Recognition of the toxin CcdB by a designed antibody Fv

The target was CcdB from Alphaproteobacteria, a member of a family of toxins found in bacterial toxin–antitoxin systems.

Target sequence: MAVFSVHRIRQTAQRVVVLQYPGLDTGPALMVAPLYPAEAKLELEVVTPRVEIGGEAFLVATHLMAAVHRGDLGAAETSLAAYEYPIAKAINRLFFGI

Starting antibody Fv: VH: DVKLVESGGGLVKLGGSLKLSCAASGFTFSDYYMSWVRQTPEKRLELVATIDLDGSETYHPDTMKGRFTISRDNAKNTLYLQMSSLKSEDTALYYCARLPRDYPSTYDYWGQGTTLTVSS VL: DVVMTQTPLSLPVSLGDPASISCRSSQSVVDIFGFTYLHWYLQKPGQSPKLLIYKVDNRASGVPDKFSGSGSGTDFTLKISRVEAEDQGVYFCSQGLKLLATFGGGTKLEIK

Folding the sequences together gives this model.
Amino acid sequence: MAVFSVHRIRQTAQRVVVLQYPGLDTGPALMVAPLYPAEAKLELEVVTPRVEIGGEAFLVATHLMAAVHRGDLGAAETSLAAYEYPIAKAINRLFFGI
Amino acid sequence: DVKLVESGGGLVKLGGSLKLSCAASGFTFSDYYMSWVRQTPEKRLELVATIDLDGSETYHPDTMKGRFTISRDNAKNTLYLQMSSLKSEDTALYYCARLPRDYPSTYDYWGQGTTLTVSS
Amino acid sequence: DVVMTQTPLSLPVSLGDPASISCRSSQSVVDIFGFTYLHWYLQKPGQSPKLLIYKVDNRASGVPDKFSGSGSGTDFTLKISRVEAEDQGVYFCSQGLKLLATFGGGTKLEIK
């Protein structure tokens, strides 16, 4: 699975983005962050970067990052690779305060 | 305006088959998960089936297993429900419903419904 | 299956009074990210259901602030601060944690 690919967790309503480098062998686990509608009450400065999917705005909730089983992810629906910089900035802020 | 118009309902004998259609307009149909939800004569709401964006995955409750097939034709903006081996408990008002792109666990738009009556 | 239990089944209310409807799920409806997928719909007489509240306490577009949702775990409540004639209908709670949604039995709200 490619970094920044968007999937749904199978048999759930939740869309996620893959944040893990594919060259790592972490077994069946894969780090993802959920995507939520861009709403002011969910938005955090830098940590929840804003992205567009099909003309609608979403927040990448990096602070809610979790490991999922690779088999629990459906097919790739789109890619957020164009948002690499703001997502990387969010991860750096979240983990390192940069 | 988002619009969902169901059709194809009617009177069918026990064990019979029927195919429902739902014509969608006012939105990019292929961007949305879609469901069939039925309302029984007792007014209970029951999910019948859900389908993903391109029809590659479908979701059916165990009680609907093997008898109902949801499908879609994105070129025609149409959702379908093929029903077979119909039972009296399948008598209901069948709604076409859209799940929002951003939180596809609710149904933000519903059609008017089409009635299926299964006679003994 | 997640069973959704609503009480009361019938709720007669005087015009202008508050109303409260309870919903209980047979198991947790919380995802791995900590969000609770409990929703409320209103079906007015002769109409299709319409989304009222999603994820416990978020009002759908165009829903007035007299409607509020609350709860956690398996116990949830919908409140209407001042009931008007246009609020009459059947209220359904629903869980949507998996793409196999289930619904409560409904609560019929009527002006007495």

The site included a strand–loop–strand segment from R8 to V16, rich in arginine and glutamine. Beside it lay a largely nonpolar surface including P34, Y36, P37, L42, F58, L64 and A66, bordered by the charged K41 and E56.

Antibody residues carry the prefix H: or L: for the heavy or light chain and are numbered sequentially along each chain; target residues have no prefix. Each mutant was compared with the parent sequence, the best design at that point. All structures and effects were computed, and none was confirmed by experiment.

1. When H:Y103F/L:F33M was introduced into the starting sequence, predicted binding declined sharply. L:F33 in CDR-L1 had rested against I9, Q14, V16, P34, L64 and A66, whereas H:Y103 in CDR-H3 had no consistent partner. The mutant could not be placed reliably on the target. Loss of the L:F33 ring seemed the likelier cause, although the changes were not separated.

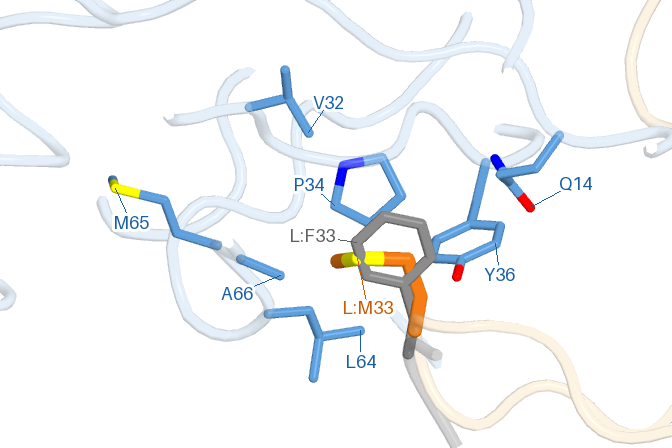
L:F33M laid onto the parent's pose near Q14, P34, Y36, L64 and A66, with the old side chain gray, the new one orange and target residues blue. Dashes in these pictures mark polar contacts in a single prediction; the text follows the consensus of the predictions, so the two can differ.

2. H:Y59I/L:Y37F/L:Y54F/L:L99F made predicted binding much weaker. In CDR-L3, L:L99 had lain against Q11 and T12 and formed a main-chain hydrogen bond with Q11; phenylalanine reached A13 as well but lost that bond. H:Y59I removed a CDR-H2 contact with Q11, while L:Y37F and the framework change L:Y54F ended marginal contacts with Q14 and E39, respectively. No one change could be blamed.

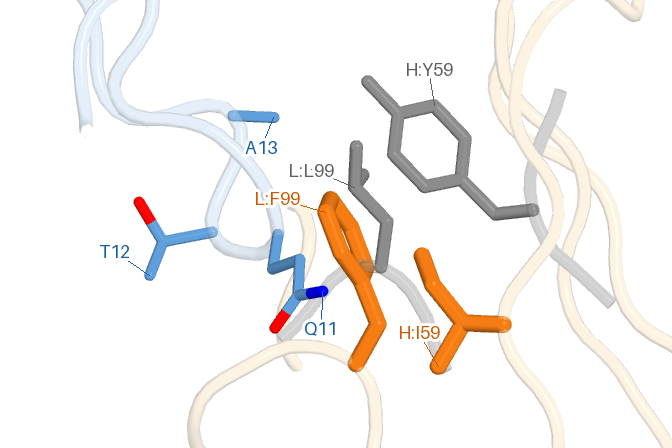
L:L99F and H:Y59I beside target residues Q11, T12 and A13.

3. The L:L99Y mutant was predicted to engage the target far less strongly than the parent sequence did. With tyrosine replacing the leucine at Q11 and T12, no dependable binding geometry emerged. A bulky ring may have prevented the close approach that a hydrogen bond between two backbones requires.

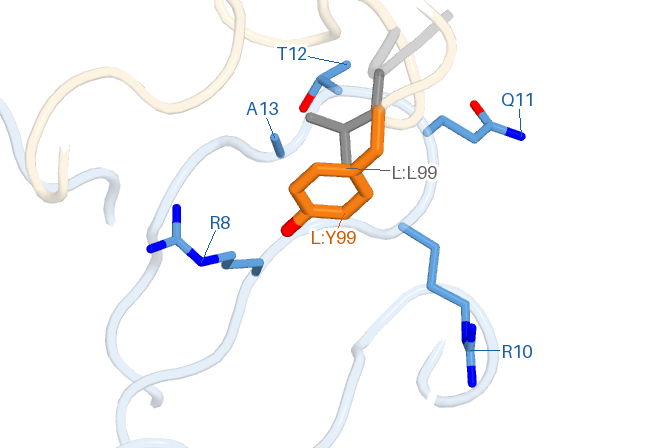
L:L99Y with target residues R10, Q11, T12 and A13.

4. Set against the parent sequence, the L:Y37Q mutant bound more tightly in the model. This CDR-L1 tyrosine had only grazed Q14, and the smaller glutamine made no persistent contact, so direct interactions did not explain the gain. L:Y37Q was carried forward.

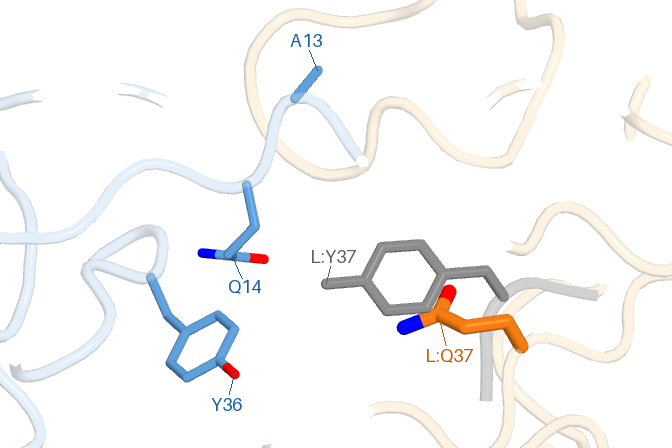
L:Y37Q near target residues A13, Q14 and Y36.

5. By the model's reckoning, L:L99N was a much weaker binder than the parent sequence, in which leucine now covered Q11, T12 and A13. Asparagine kept the main-chain bond to Q11 and added hydrogen bonds to the backbone of R10 and Q11, while H:L53 gained contact with R8. Packing on A13 was lost, however. The new bonds may not have repaid the cost of stripping water from an amide and giving up leucine's nonpolar fit.

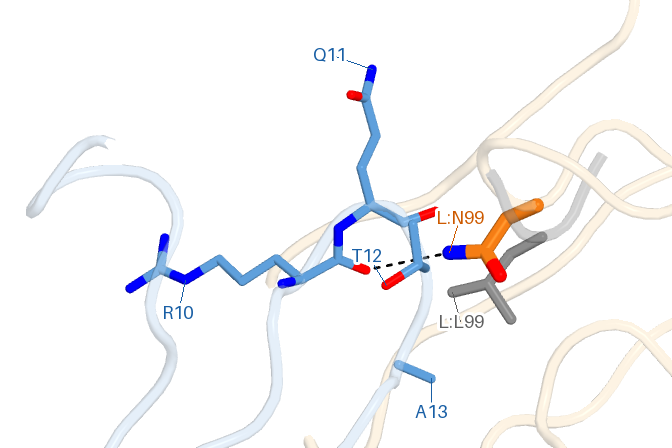
L:L99N alongside target residues R10, Q11, T12 and A13.

6. When H:Y59R/H:R101S was introduced, predicted binding improved. H:R59 lay against Q11, replacing the tyrosine's hydrogen bond to the R10 backbone. In CDR-H3, H:R101S gave up a salt bridge with E56 and left a serine just brushing R8 and R15. Elsewhere, the H:D31 backbone bonded to R8, H:Y33 gained packing and a hydrogen bond at R10, and L:F33 lost A66. Removing a positive charge near target arginines plausibly helped, though neither change was tested alone. Both were carried forward.

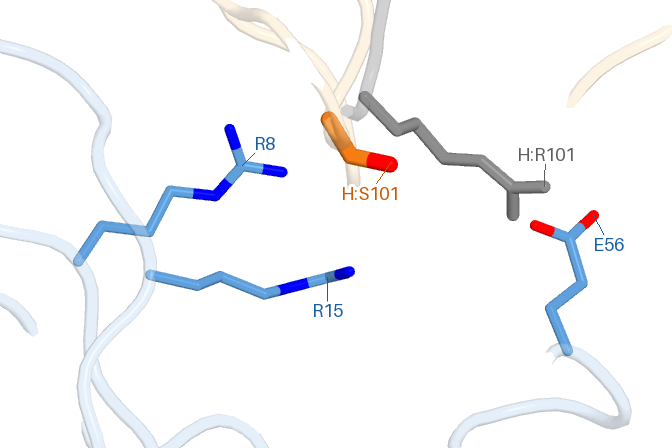
H:R101S among target residues R8, R15 and E56.

7. H:Y33F/H:L53E/H:D102E/L:N58F made modelled binding far weaker. H:F33 lost the tyrosine's hold on R10, L:F58 traded a hydrogen bond to K41 for packing against E39, K41 and L42, and the H:D31 bond to R8 disappeared. H:E53 formed a salt bridge with R8 but approached E77; H:E102 added F58 to its P37 contact but lay near E56. Lost hydrogen bonds and repulsion between acids may together have outweighed these gains and others at H:R59, H:S101 and L:F33.

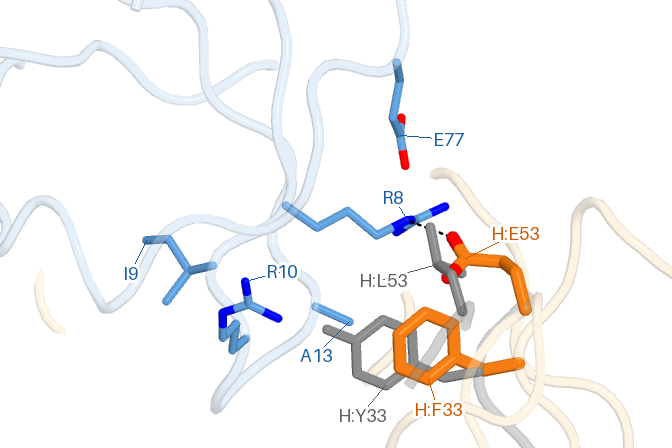
H:Y33F and H:L53E with target residues R8, R10, A13 and E77.

8. The L:F35Y mutant engaged the target much less strongly in the prediction than the parent sequence did. Either ring at this CDR-L1 position met Y36, L42 and L64, and the only loss was the H:D31 backbone bond to R8. The contacts hardly explained so large an effect, although a hydroxyl may have been costly to bury in this mostly nonpolar patch.

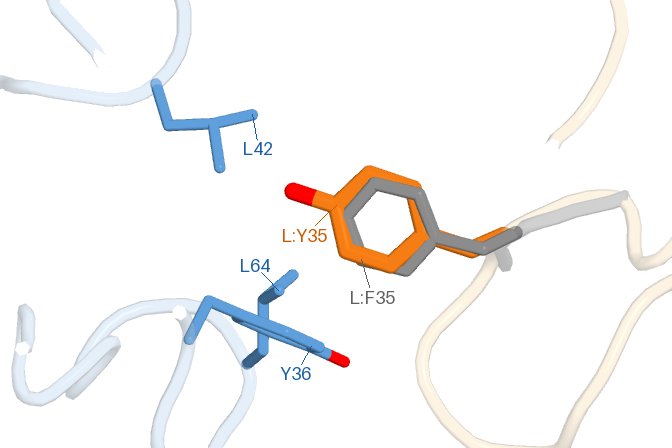
L:F35Y beside target residues Y36, L42 and L64.

9. Compared with the parent sequence, the H:E57D mutant was predicted to bind about equally well. The CDR-H2 glutamate had lain against R10, which the shorter aspartate scarcely reached. That packing apparently contributed little, and the change was not kept.

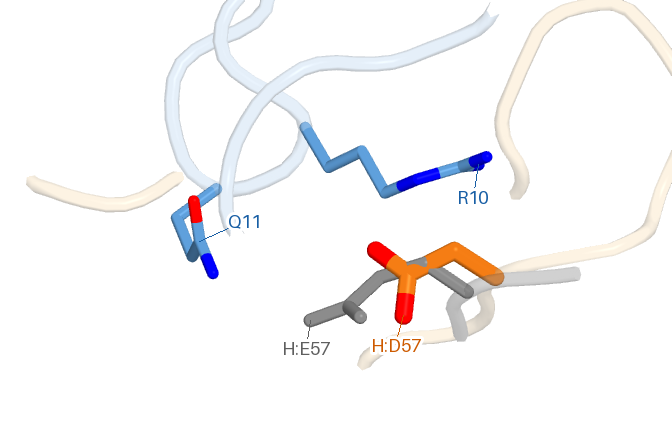
H:E57D near target residues R10 and Q11.

10. The model judged H:Y33I a far weaker binder than the parent sequence. The CDR-H1 tyrosine had spanned R8, R10 and A13 and hydrogen-bonded to the R10 backbone; isoleucine retained only A13. H:D31 and H:L53 also let go of R8, although the H:S101 backbone gained a bond to it. A short, branched side chain seemed unable to match the ring's reach.

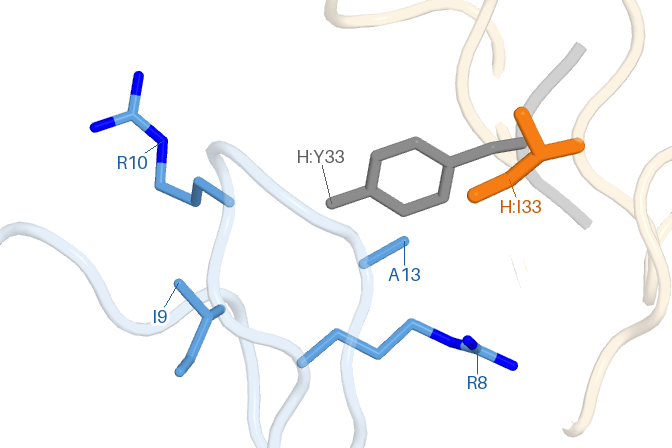
H:Y33I with target residues R8, I9, R10 and A13.

11. When H:D52N/H:L53A/H:R59Y/L:G96M was introduced, computed binding improved. In CDR-H2, H:D52N removed a salt bridge with R10, H:L53A removed packing on R8, and the restored H:Y59 bonded to the R10 backbone instead of resting on Q11. L:M96 in CDR-L3 had no regular target partner. H:D31 released R8 and H:Y33 released R10, while H:S101 gained backbone hydrogen bonds to R8 and R15, and H:D102 reached F58. The benefit may have come from this shift toward CDR-H3, but could not be assigned to one change. The whole set was carried forward.

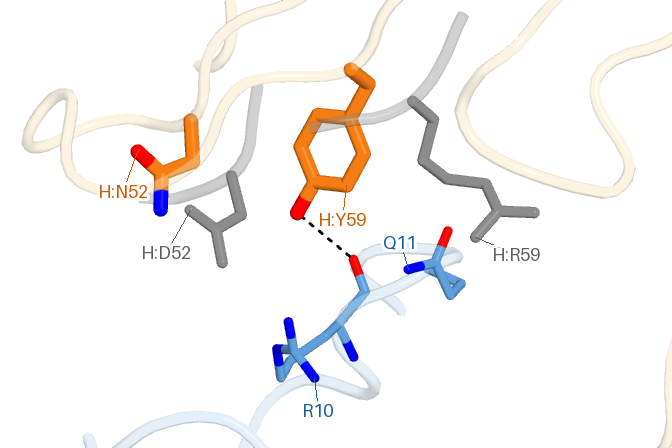
H:R59Y and H:D52N beside target residues R10 and Q11.

12. H:E57D, made in the new parent sequence, left predicted binding essentially unchanged. This time glutamate had both packed against R10 and formed a salt bridge with it, and aspartate again made only glancing contact. The ion pair was probably worth little, as is common where water competes for the charges. Glutamate was retained.

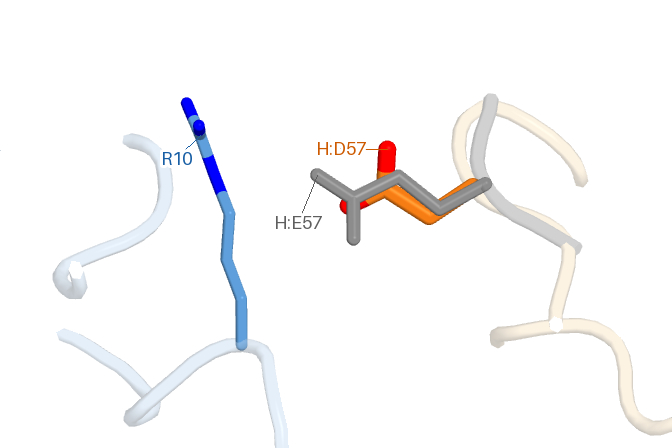
H:E57D next to target residue R10.

13. The L:F33I mutant was predicted to engage the target far more weakly than the parent sequence did. Isoleucine kept Q14 and P34 but lost I9, V16, L64 and A66. In addition, H:Y103 parted from Y36 and L:F35 from L42. This single change suggested that the phenyl ring both filled a hydrophobic surface and helped seat its neighbours.

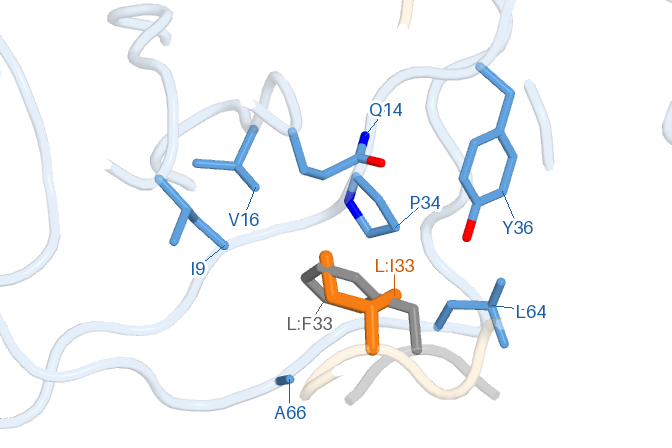
L:F33I among target residues I9, Q14, V16, P34, L64 and A66.

14. Side by side, the H:Y59F mutant and the parent sequence bound about the same in the model. Without the hydroxyl, the hydrogen bond to the R10 backbone vanished and the ring merely skimmed that residue. The bond thus appeared dispensable in this setting, and the parent sequence stayed as it was.

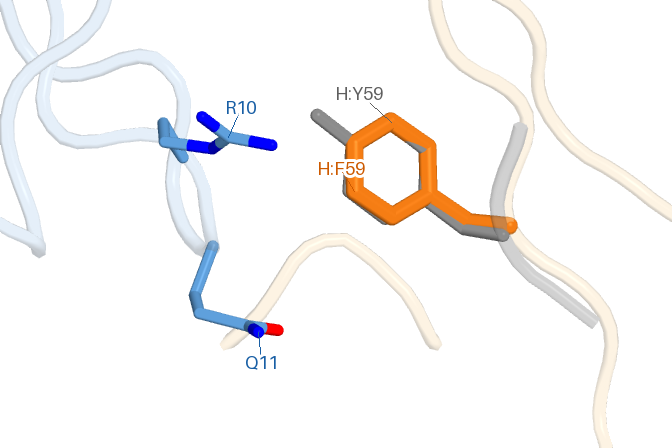
H:Y59F near target residues R10 and Q11.

15. By the model's estimate, L:F33S was a much weaker binder than the parent sequence. Serine touched and hydrogen-bonded to Y36 but abandoned the whole surface that phenylalanine had covered. H:Y103 gained a hydrogen bond to Q14, while L:L99 lost both its main-chain bond and its packing with Q11. New polar contacts apparently could not replace broad nonpolar burial.

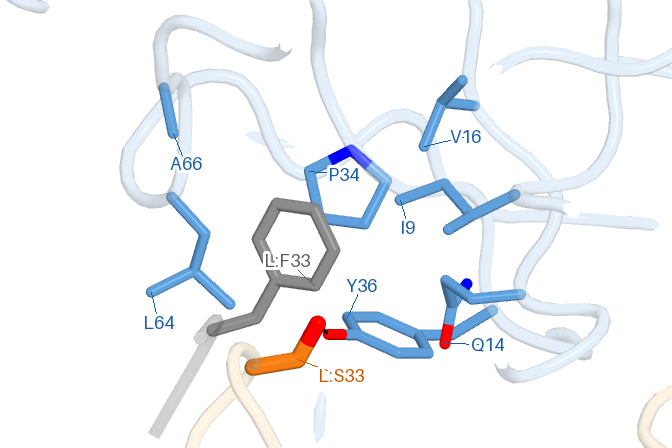
L:F33S with target residues I9, Q14, V16, P34, Y36 and L64.

16. When H:E57M/L:F33L/L:F35I/L:L99G was introduced, predicted binding fell steeply. The changes removed the acid paired with R10, both CDR-L1 rings on the surface around L64, and the leucine against Q11, T12 and A13. No trustworthy arrangement of the complex was found, so their shares were unknown, although the light-chain positions had each proved sensitive alone.

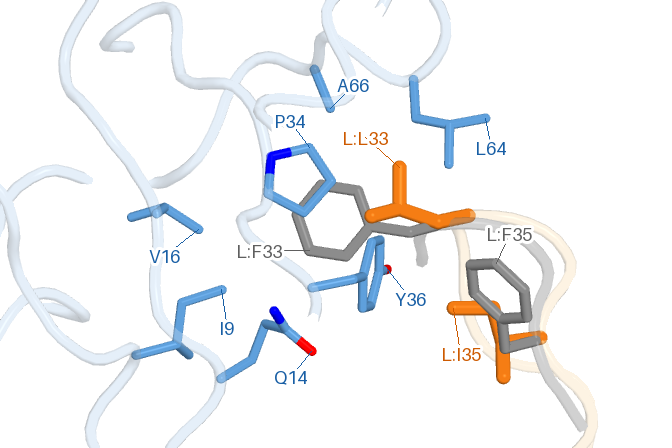
L:F33L and L:F35I laid onto the parent's pose near target residues V16, P34, Y36 and L64.

17. H:E57D/H:D102N made no appreciable difference to predicted binding. H:D57 again forfeited the salt bridge with R10. H:N102 preserved packing against P37 and F58 while removing a negative charge near E56. Either both effects were small or they offset each other; the neutral results for H:E57D alone favored the first reading. Neither change was kept.

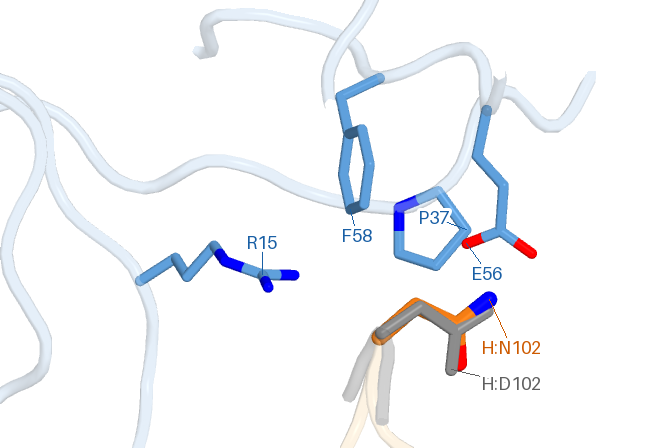
H:D102N among target residues R15, P37, E56 and F58.

18. The H:Y33V/L:F33W mutant engaged the target far less strongly in the model than the parent sequence did. H:V33 lost R8 and hardly reached A13. L:W33 kept V16, P34, L64 and A66 but lost I9 and Q14, so the larger ring brought no wider coverage. Either change, or both, could have caused the decline.

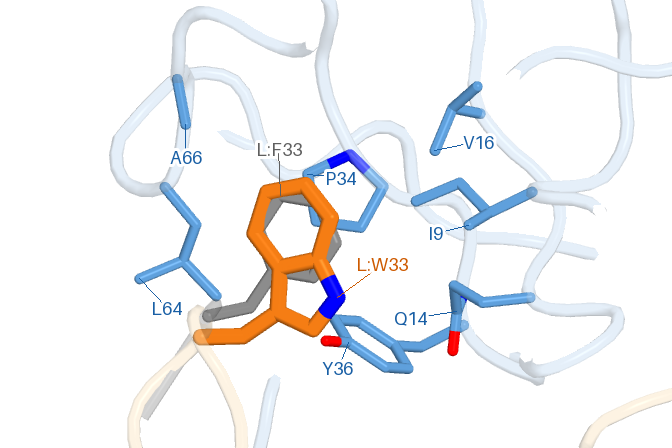
L:F33W with target residues I9, Q14, V16, P34, L64 and A66.

The best design overall was mutant 11, predicted to bind far more strongly than the starting Fv and modelled with a confident interface. It differed from the start by H:D52N/H:L53A/H:R101S/L:Y37Q/L:G96M, with H:Y59 having been replaced and then restored.

Final sequence: VH: DVKLVESGGGLVKLGGSLKLSCAASGFTFSDYYMSWVRQTPEKRLELVATINADGSETYHPDTMKGRFTISRDNAKNTLYLQMSSLKSEDTALYYCARLPSDYPSTYDYWGQGTTLTVSS VL: DVVMTQTPLSLPVSLGDPASISCRSSQSVVDIFGFTQLHWYLQKPGQSPKLLIYKVDNRASGVPDKFSGSGSGTDFTLKISRVEAEDQGVYFCSQMLKLLATFGGGTKLEIK

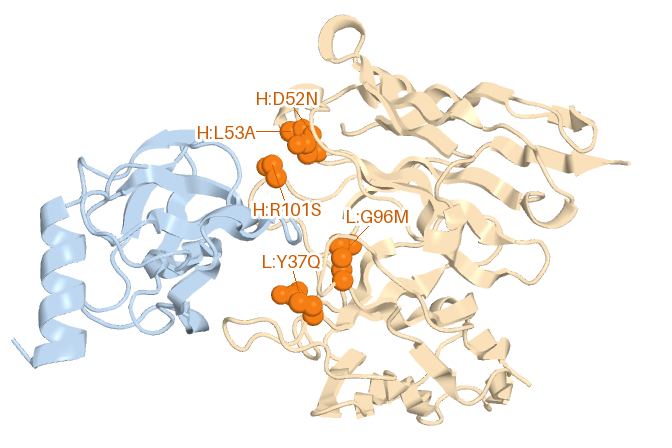
The whole final complex, with the target pale blue, the binder pale orange and side chains that differ from the start as orange spheres.

The predictions favored a binder built on closely fitted nonpolar and aromatic side chains. These were phenylalanine at L:33 against I9, Q14, V16, P34, L64 and A66; phenylalanine at L:35 against Y36, L42 and L64; leucine at L:99, with its backbone bonded to Q11; and tyrosine at H:33 across R8 and A13. Every mutant that altered one of these fared much worse in the model, whether the replacement was smaller, larger or more polar.

Around this core, the predictions favored a small neutral residue at H:101, near R8 and R15, together with asparagine at H:52, alanine at H:53 and methionine at L:96, although all were tested only in combination. Glutamine at L:37 helped on its own without a lasting target contact. The H:E57 salt bridge, the H:Y59 hydroxyl and the H:D102 charge appeared to matter little. What the predictions most clearly discouraged was trading the core's packing for extra hydrogen bonds, or replacing its rings with shorter aliphatic side chains.